The target is an HTH ArsR-type domain-containing protein, from a family of helix-turn-helix DNA-binding regulators. The site considered here is a mostly helical surface that mixes nonpolar, polar and charged side chains, and the binder is a nanobody (VHH).

Target sequence: MSSSAAKYDVFQAIADPTRREVLRLLSDKELPISKITDHFPMSRTAVVKHLHILSEANLVSGRKSGREKIYRLHPEPLEELQQWLSYYERFWDNKLSMLKHIVENEE

Starting nanobody: DVQLVESGGGLVQPGGSLRLSCAASGILILPLREGWFRQAPGKEREFIGAILAGGGHTWYAYSEKGRFTISRDNSKNTLYLQMNSLRPEDTAVYYCAALVFDLVTMRLGVYWGQGTLVTVSS

Structure prediction before any mutation:
Amino acid sequence: MSSSAAKYDVFQAIADPTRREVLRLLSDKELPISKITDHFPMSRTAVVKHLHILSEANLVSGRKSGREKIYRLHPEPLEELQQWLSYYERFWDNKLSMLKHIVENEE
Amino acid sequence: DVQLVESGGGLVQPGGSLRLSCAASGILILPLREGWFRQAPGKEREFIGAILAGGGHTWYAYSEKGRFTISRDNSKNTLYLQMNSLRPEDTAVYYCAALVFDLVTMRLGVYWGQGTLVTVSS
């Protein structure tokens, strides 16, 4: 159910580099679990555990297609992370000057 | 990779209005701060204004004096520049830029669009 409350918060789900790489793989297309597993030096069972954690955070979902389970990305929970980062970014030195400064000093 | 694409430029009469768009695409990226800049022929690139992507707070360079409004549609991940009361002096290539947090690398980066031309002429 795509609208159910997340069991894991998005920060916990993305804390692991493997799970961030799984999300990267899914960013522009769906993939069968076999293709996802091929990218990692770990067992299929270990990859499934990562996919479960991501699914519990509503970041991915799986559907059956023939003999394969196909995973896709759901980026909506990342909005919470974006808001959190944007809120705390204001404590950096002068938000306007930072963007303006980078532009004025780059070639 | 993060890509920013401006659109909505064109020819407009003095006193007219134009709305520019900047669509952001990319893999696991979170725009944090976004801005509009312009560069007229033979001039330095000029800051117009910026918006905090997560919170919607905006700030503007003094020179625009309330003619321009920056907004964002989070559902489309698109930045807008509404330009009103346009003058021939507003003729320039308009650029969007973004400070983006890349979730894969956990690093900040600044990215630029290719630009869209706005010509204000009778």

All structures here are computed models, so every effect on binding is a prediction rather than a measurement. Residues are numbered sequentially along each chain, not by an antibody scheme. Each step is compared with the working design, the best variant so far.

## Step 1: L103D

L103D, in the binder's CDR3 loop, ranks worse than the start and is dropped. Neither version has a reliable placement on the target, so contacts cannot explain this. Aspartate is costly to remove from water, which may matter if this position faces nonpolar surface.

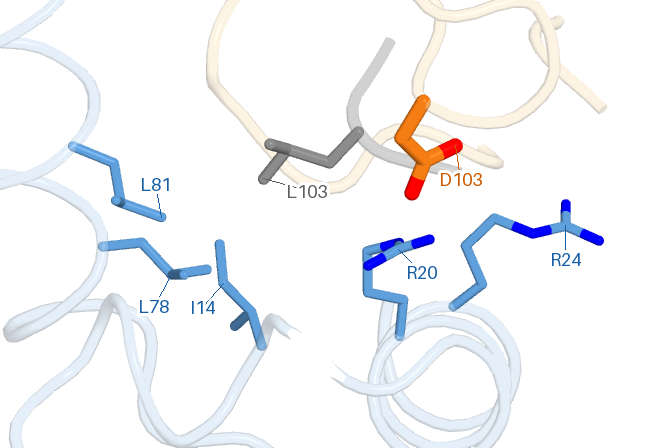
L103D near target Ile14, Leu78 and Leu81, with the old side chain in gray, the new one in orange and target residues in blue. Dashes in these pictures mark polar contacts in a single prediction; the discussion ignores those that don't recur across predictions.

## Step 2: A50Y

A50Y in CDR2 is predicted to be tolerated, without benefit. A methyl side chain becomes a large aromatic one, but the binding geometry is uncertain with either. The working design keeps Ala50.

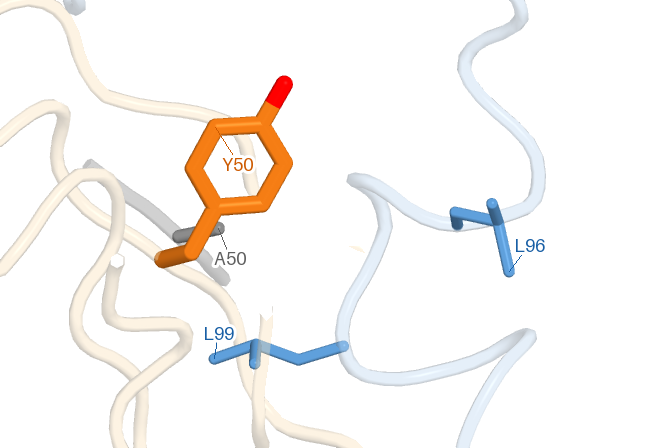
A50Y with target Leu96 and Leu99.

## Step 3: A53N

Computed binding stays about level with A53N, also in CDR2. Asparagine offers an amide for hydrogen bonding, yet the nanobody still finds no dependable orientation, and Ala53 stays.

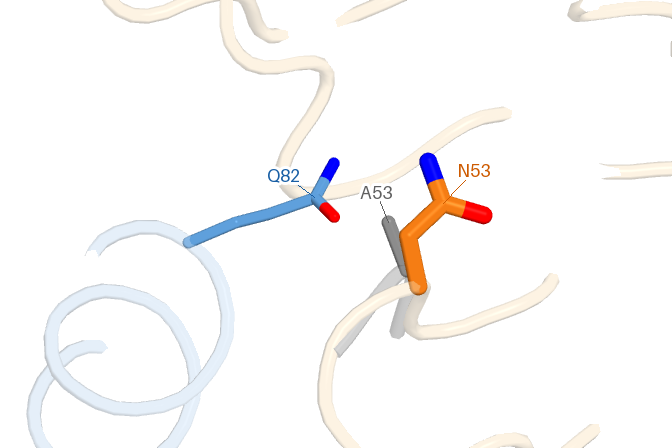
A53N beside target Gln82.

## Step 4: V104G

V104G in CDR3 is predicted to be harmless. Glycine removes a branched side chain and frees the backbone, but both models are too uncertain to show what that does at the interface. Val104 remains.

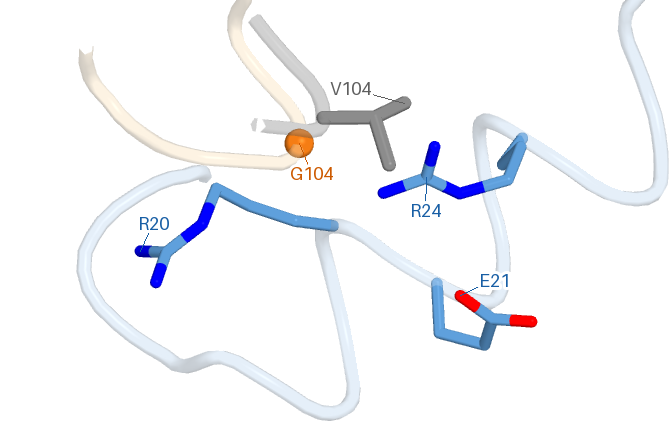
V104G with target Arg20, Glu21 and Arg24.

## Step 5: R33K

With R33K in CDR1, the design ranks about the same. Lysine preserves the positive charge while offering fewer hydrogen-bond donors. No contacts can be assigned with confidence before or after, and Arg33 is retained.

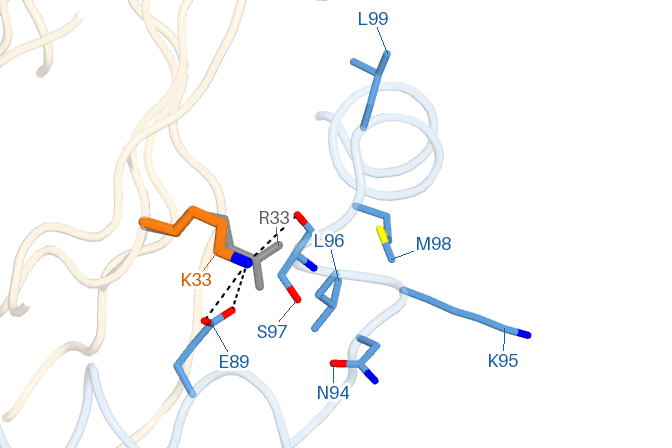
R33K near target Glu89 and the stretch from Asn94 to Leu99.

## Step 6: R33K+L108I

R33K+L108I leaves computed binding essentially unchanged. Both replacements, in CDR1 and CDR3 respectively, are conservative, and the placement remains unresolved. Neither is carried forward.

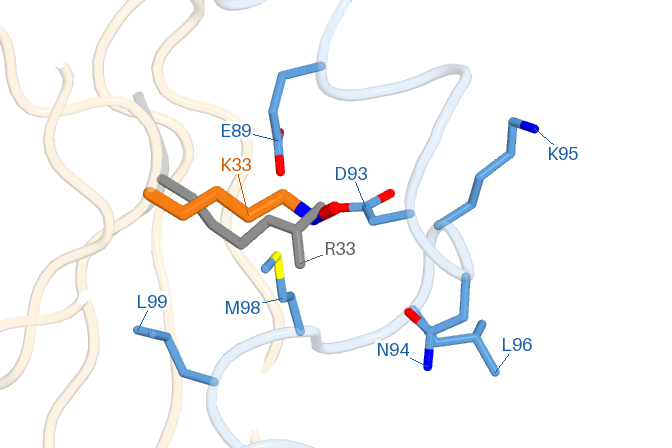
R33K with target residues including Glu89, Asp93 and Asn94.

## Step 7: A53S+G55E

The CDR2 pair A53S+G55E is predicted to be neutral. The start offers no reliable contacts for comparison, and neither the new hydroxyl nor the new carboxylate finds a lasting partner on the target. The pair is set aside.

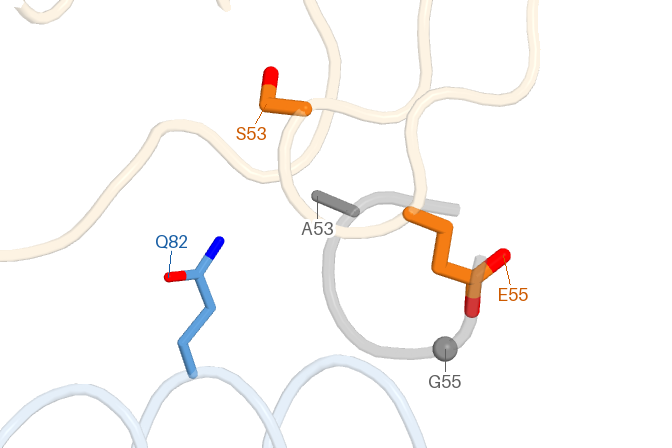
A53S+G55E with target Gln82.

## Step 8: R33Y+E34M

R33Y+E34M ranks level with the working design. Adjacent, oppositely charged CDR1 residues become uncharged and more hydrophobic, but the complex stays poorly defined, so the tie says little about what these positions need. The start remains the working design.

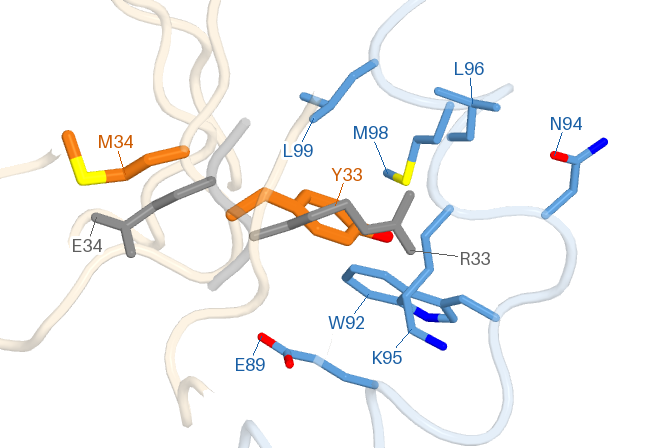
R33Y+E34M with target residues including Glu89, Trp92 and Asn94.

## Step 9: L103I

The L103I variant is expected to be a stronger binder and becomes the working design. Where the leucine version had no trustworthy placement, binder Ile103 in CDR3 nestles against target Ile14, Leu78 and Leu81.

Isoleucine matches leucine in size but branches closer to the backbone, so the gain probably comes from shape. This nonpolar patch also offers a plausible reason why aspartate ranks worse in step 1.

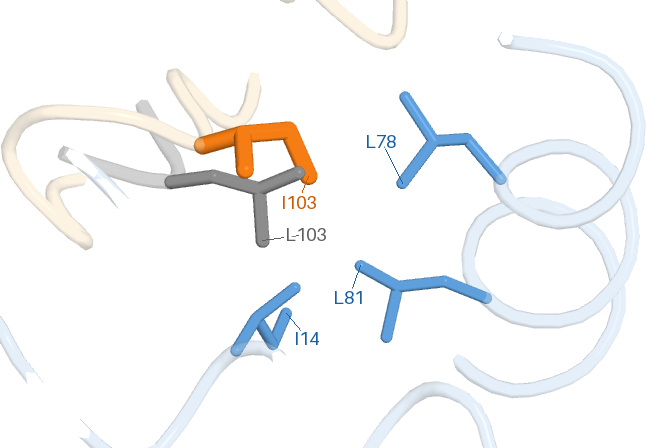
L103I with target Ile14, Leu78 and Leu81.

## Step 10: L52R

L52R in CDR2 is predicted to be tolerated but no better. Binder Leu52 only grazes target Glu89. Arginine could in principle pair with that acid, yet it makes no persistent contact: a nearby opposite charge does not guarantee a salt bridge. Leu52 stays.

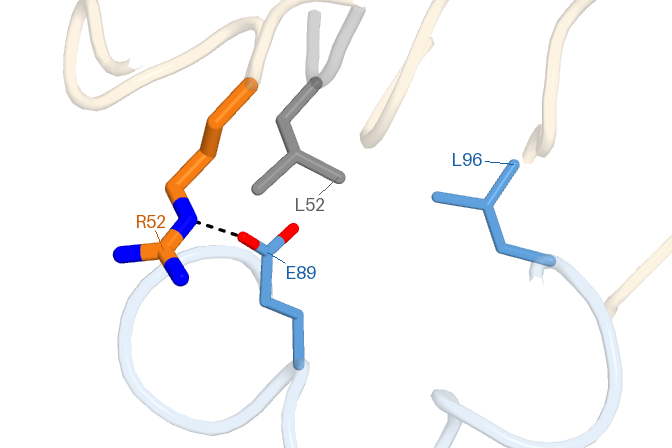
L52R with target Glu89 and Leu96.

## Step 11: H57T+F101Y

Computed binding goes down with H57T+F101Y, and the pair is discarded. Beforehand, binder His57 in CDR2 has no stable contact, while Phe101 in CDR3 lies against target Leu81 and Leu85. Afterward, the placement becomes unreliable. Putting a tyrosine hydroxyl among leucines is a plausible cause, but the effects of the two replacements cannot be separated.

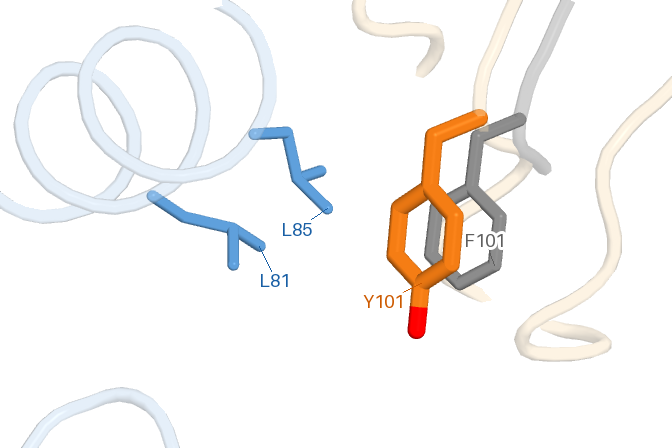
F101Y with target Leu81 and Leu85.

## Step 12: I27L

I27L in CDR1 ranks about the same. Binder Ile27 touches target Pro75, whereas leucine also reaches target Ser27 and Leu73. Elsewhere, binder Phe47 picks up a contact with target Leu99. The broader contact brings no predicted advantage, and Ile27 is kept.

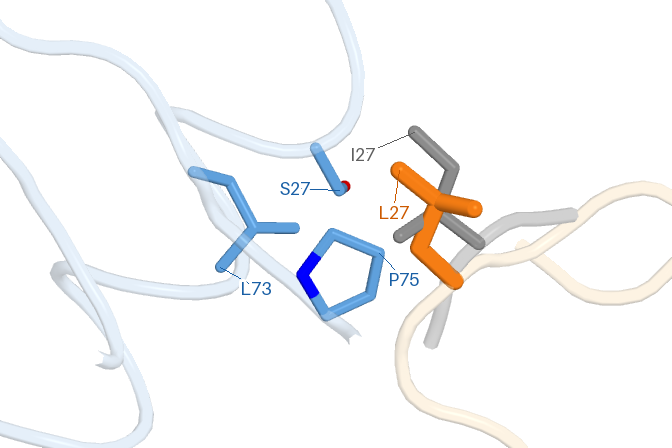
I27L with target Ser27, Leu73 and Pro75.

## Step 13: L32H

L32H in CDR1 is predicted to be damaging. Binder Leu32 rests on target Leu85, and with histidine the model loses its well-defined binding geometry. A polar, flat ring is probably a poor substitute in this contact between leucines, and Leu32 remains.

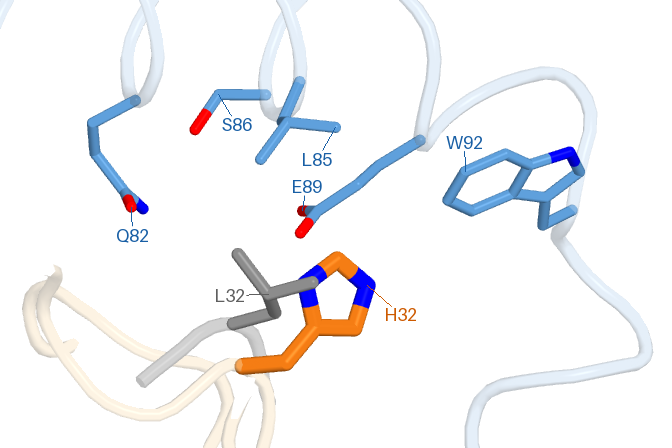
L32H with target Gln82, Leu85, Ser86, Glu89 and Trp92.

## Step 14: I27H+W59F

I27H+W59F has little effect on computed binding and is not adopted. Binder position 27 trades packing against target Pro75 for contact with target Ser27, including hydrogen bonds to its side chain and backbone. The exchange may be roughly even. At CDR2 position 59, neither aromatic residue engages the target consistently.

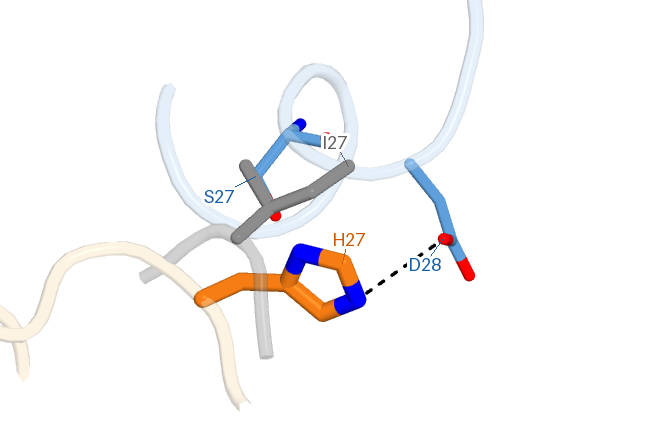
I27H with target Ser27 and Asp28, the old binder superimposed on the new pose.

## Step 15: G35L+H57E

G35L+H57E is predicted to be advantageous, and both replacements enter the working design. CDR1 position 35 only brushes target Leu99, whether it is glycine or leucine. In CDR2, binder His57 had no regular partner, while Glu57 forms a salt bridge with target Arg90.

That charge pair is the most visible explanation. However, Leu35 might help by supporting the nanobody's own structure, and neither replacement is tested alone.

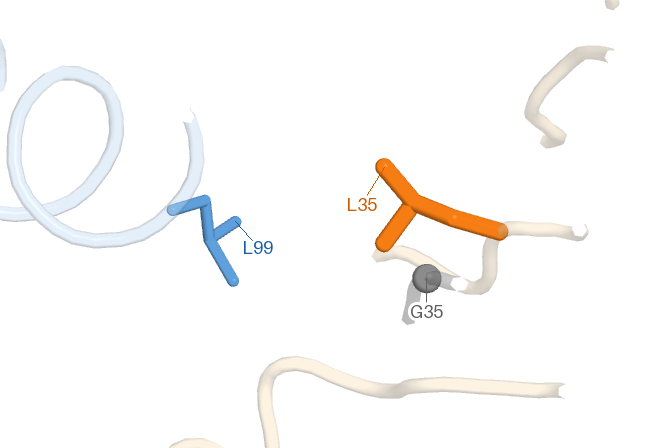
G35L with target Leu99.

## Step 16: L99R

With L99R in CDR3, the design ranks far better, and the replacement is carried forward. The binder's Leu99 lay against target Glu89 without answering its charge. Arg99 preserves that packing and adds a salt bridge, a combination suited to its long stem and positive tip.

CDR2 gains contacts too: binder Leu52 now leans on target Arg90, and the backbone of binder Ala53 hydrogen-bonds to target Ser86. The large gain may therefore reflect both charge matching and closer seating of another loop.

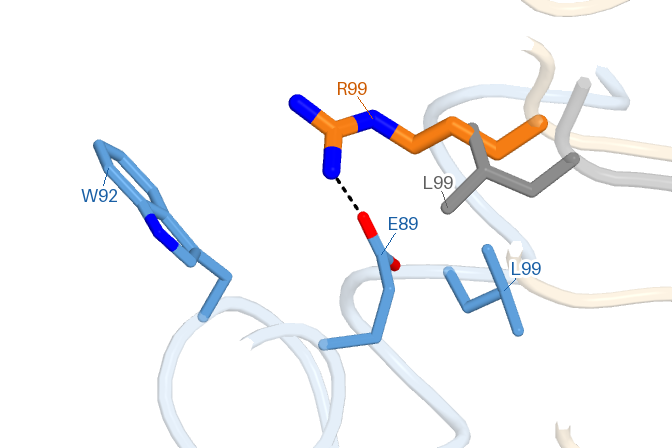
L99R with target Glu89, Trp92 and the target's own Leu99.

## The resulting design

The best design overall carries G35L+H57E+L99R+L103I. It ranks far better than the start, and its interface is predicted with moderate confidence.

Final nanobody: DVQLVESGGGLVQPGGSLRLSCAASGILILPLRELWFRQAPGKEREFIGAILAGGGETWYAYSEKGRFTISRDNSKNTLYLQMNSLRPEDTAVYYCAARVFDIVTMRLGVYWGQGTLVTVSS

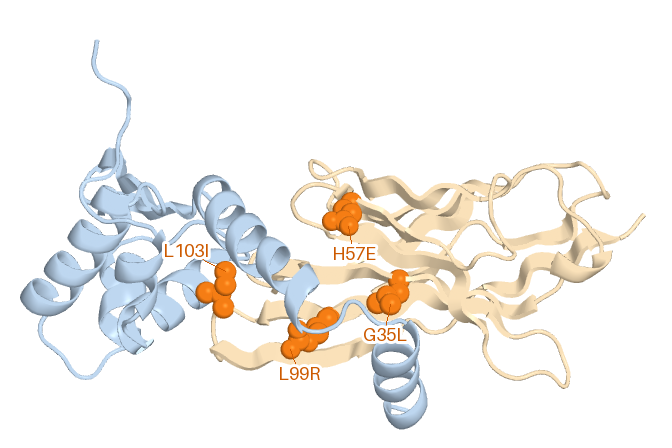
The whole final complex, with the target in pale blue, the binder in pale orange and side chains that differ from the start as orange spheres.

## What this target wants from a binder

The predictions favor well-fitted nonpolar side chains over target Ile14, Leu78, Leu81 and Leu85. Binder Ile103 covers the first three, and ranks better than leucine there. Binder Phe101 and Leu32 meet target Leu85, while binder Leu30 lies against target Leu81 and Gln82.

Beside that patch, they favor complementary charge. Target Glu89 forms salt bridges with binder Arg99, the source of the largest predicted gain, and with binder Arg33. Glutamate at binder position 57 is favored only as tested, together with Leu35, and its bridge to target Arg90 is not among the final model's contacts.

Backbone hydrogen bonds link binder Pro31 to target Gln82, binder Leu32, Ala53 and Gly54 to target Ser86, and binder Val104 to target Arg20, so these loop shapes are probably worth preserving. Binder Leu28, Met106, Val110 and Trp112 add packing, though no replacement tests them. Binder positions 27, 52 and 59 accept the alternatives tried, while ties between uncertainly placed designs, as at positions 33 and 104, are weak evidence of freedom.

The predictions argue against making the binder's nonpolar contacts more polar: avoid aspartate at 103, histidine at 32 and, less certainly because it is tested only in a pair, tyrosine at 101.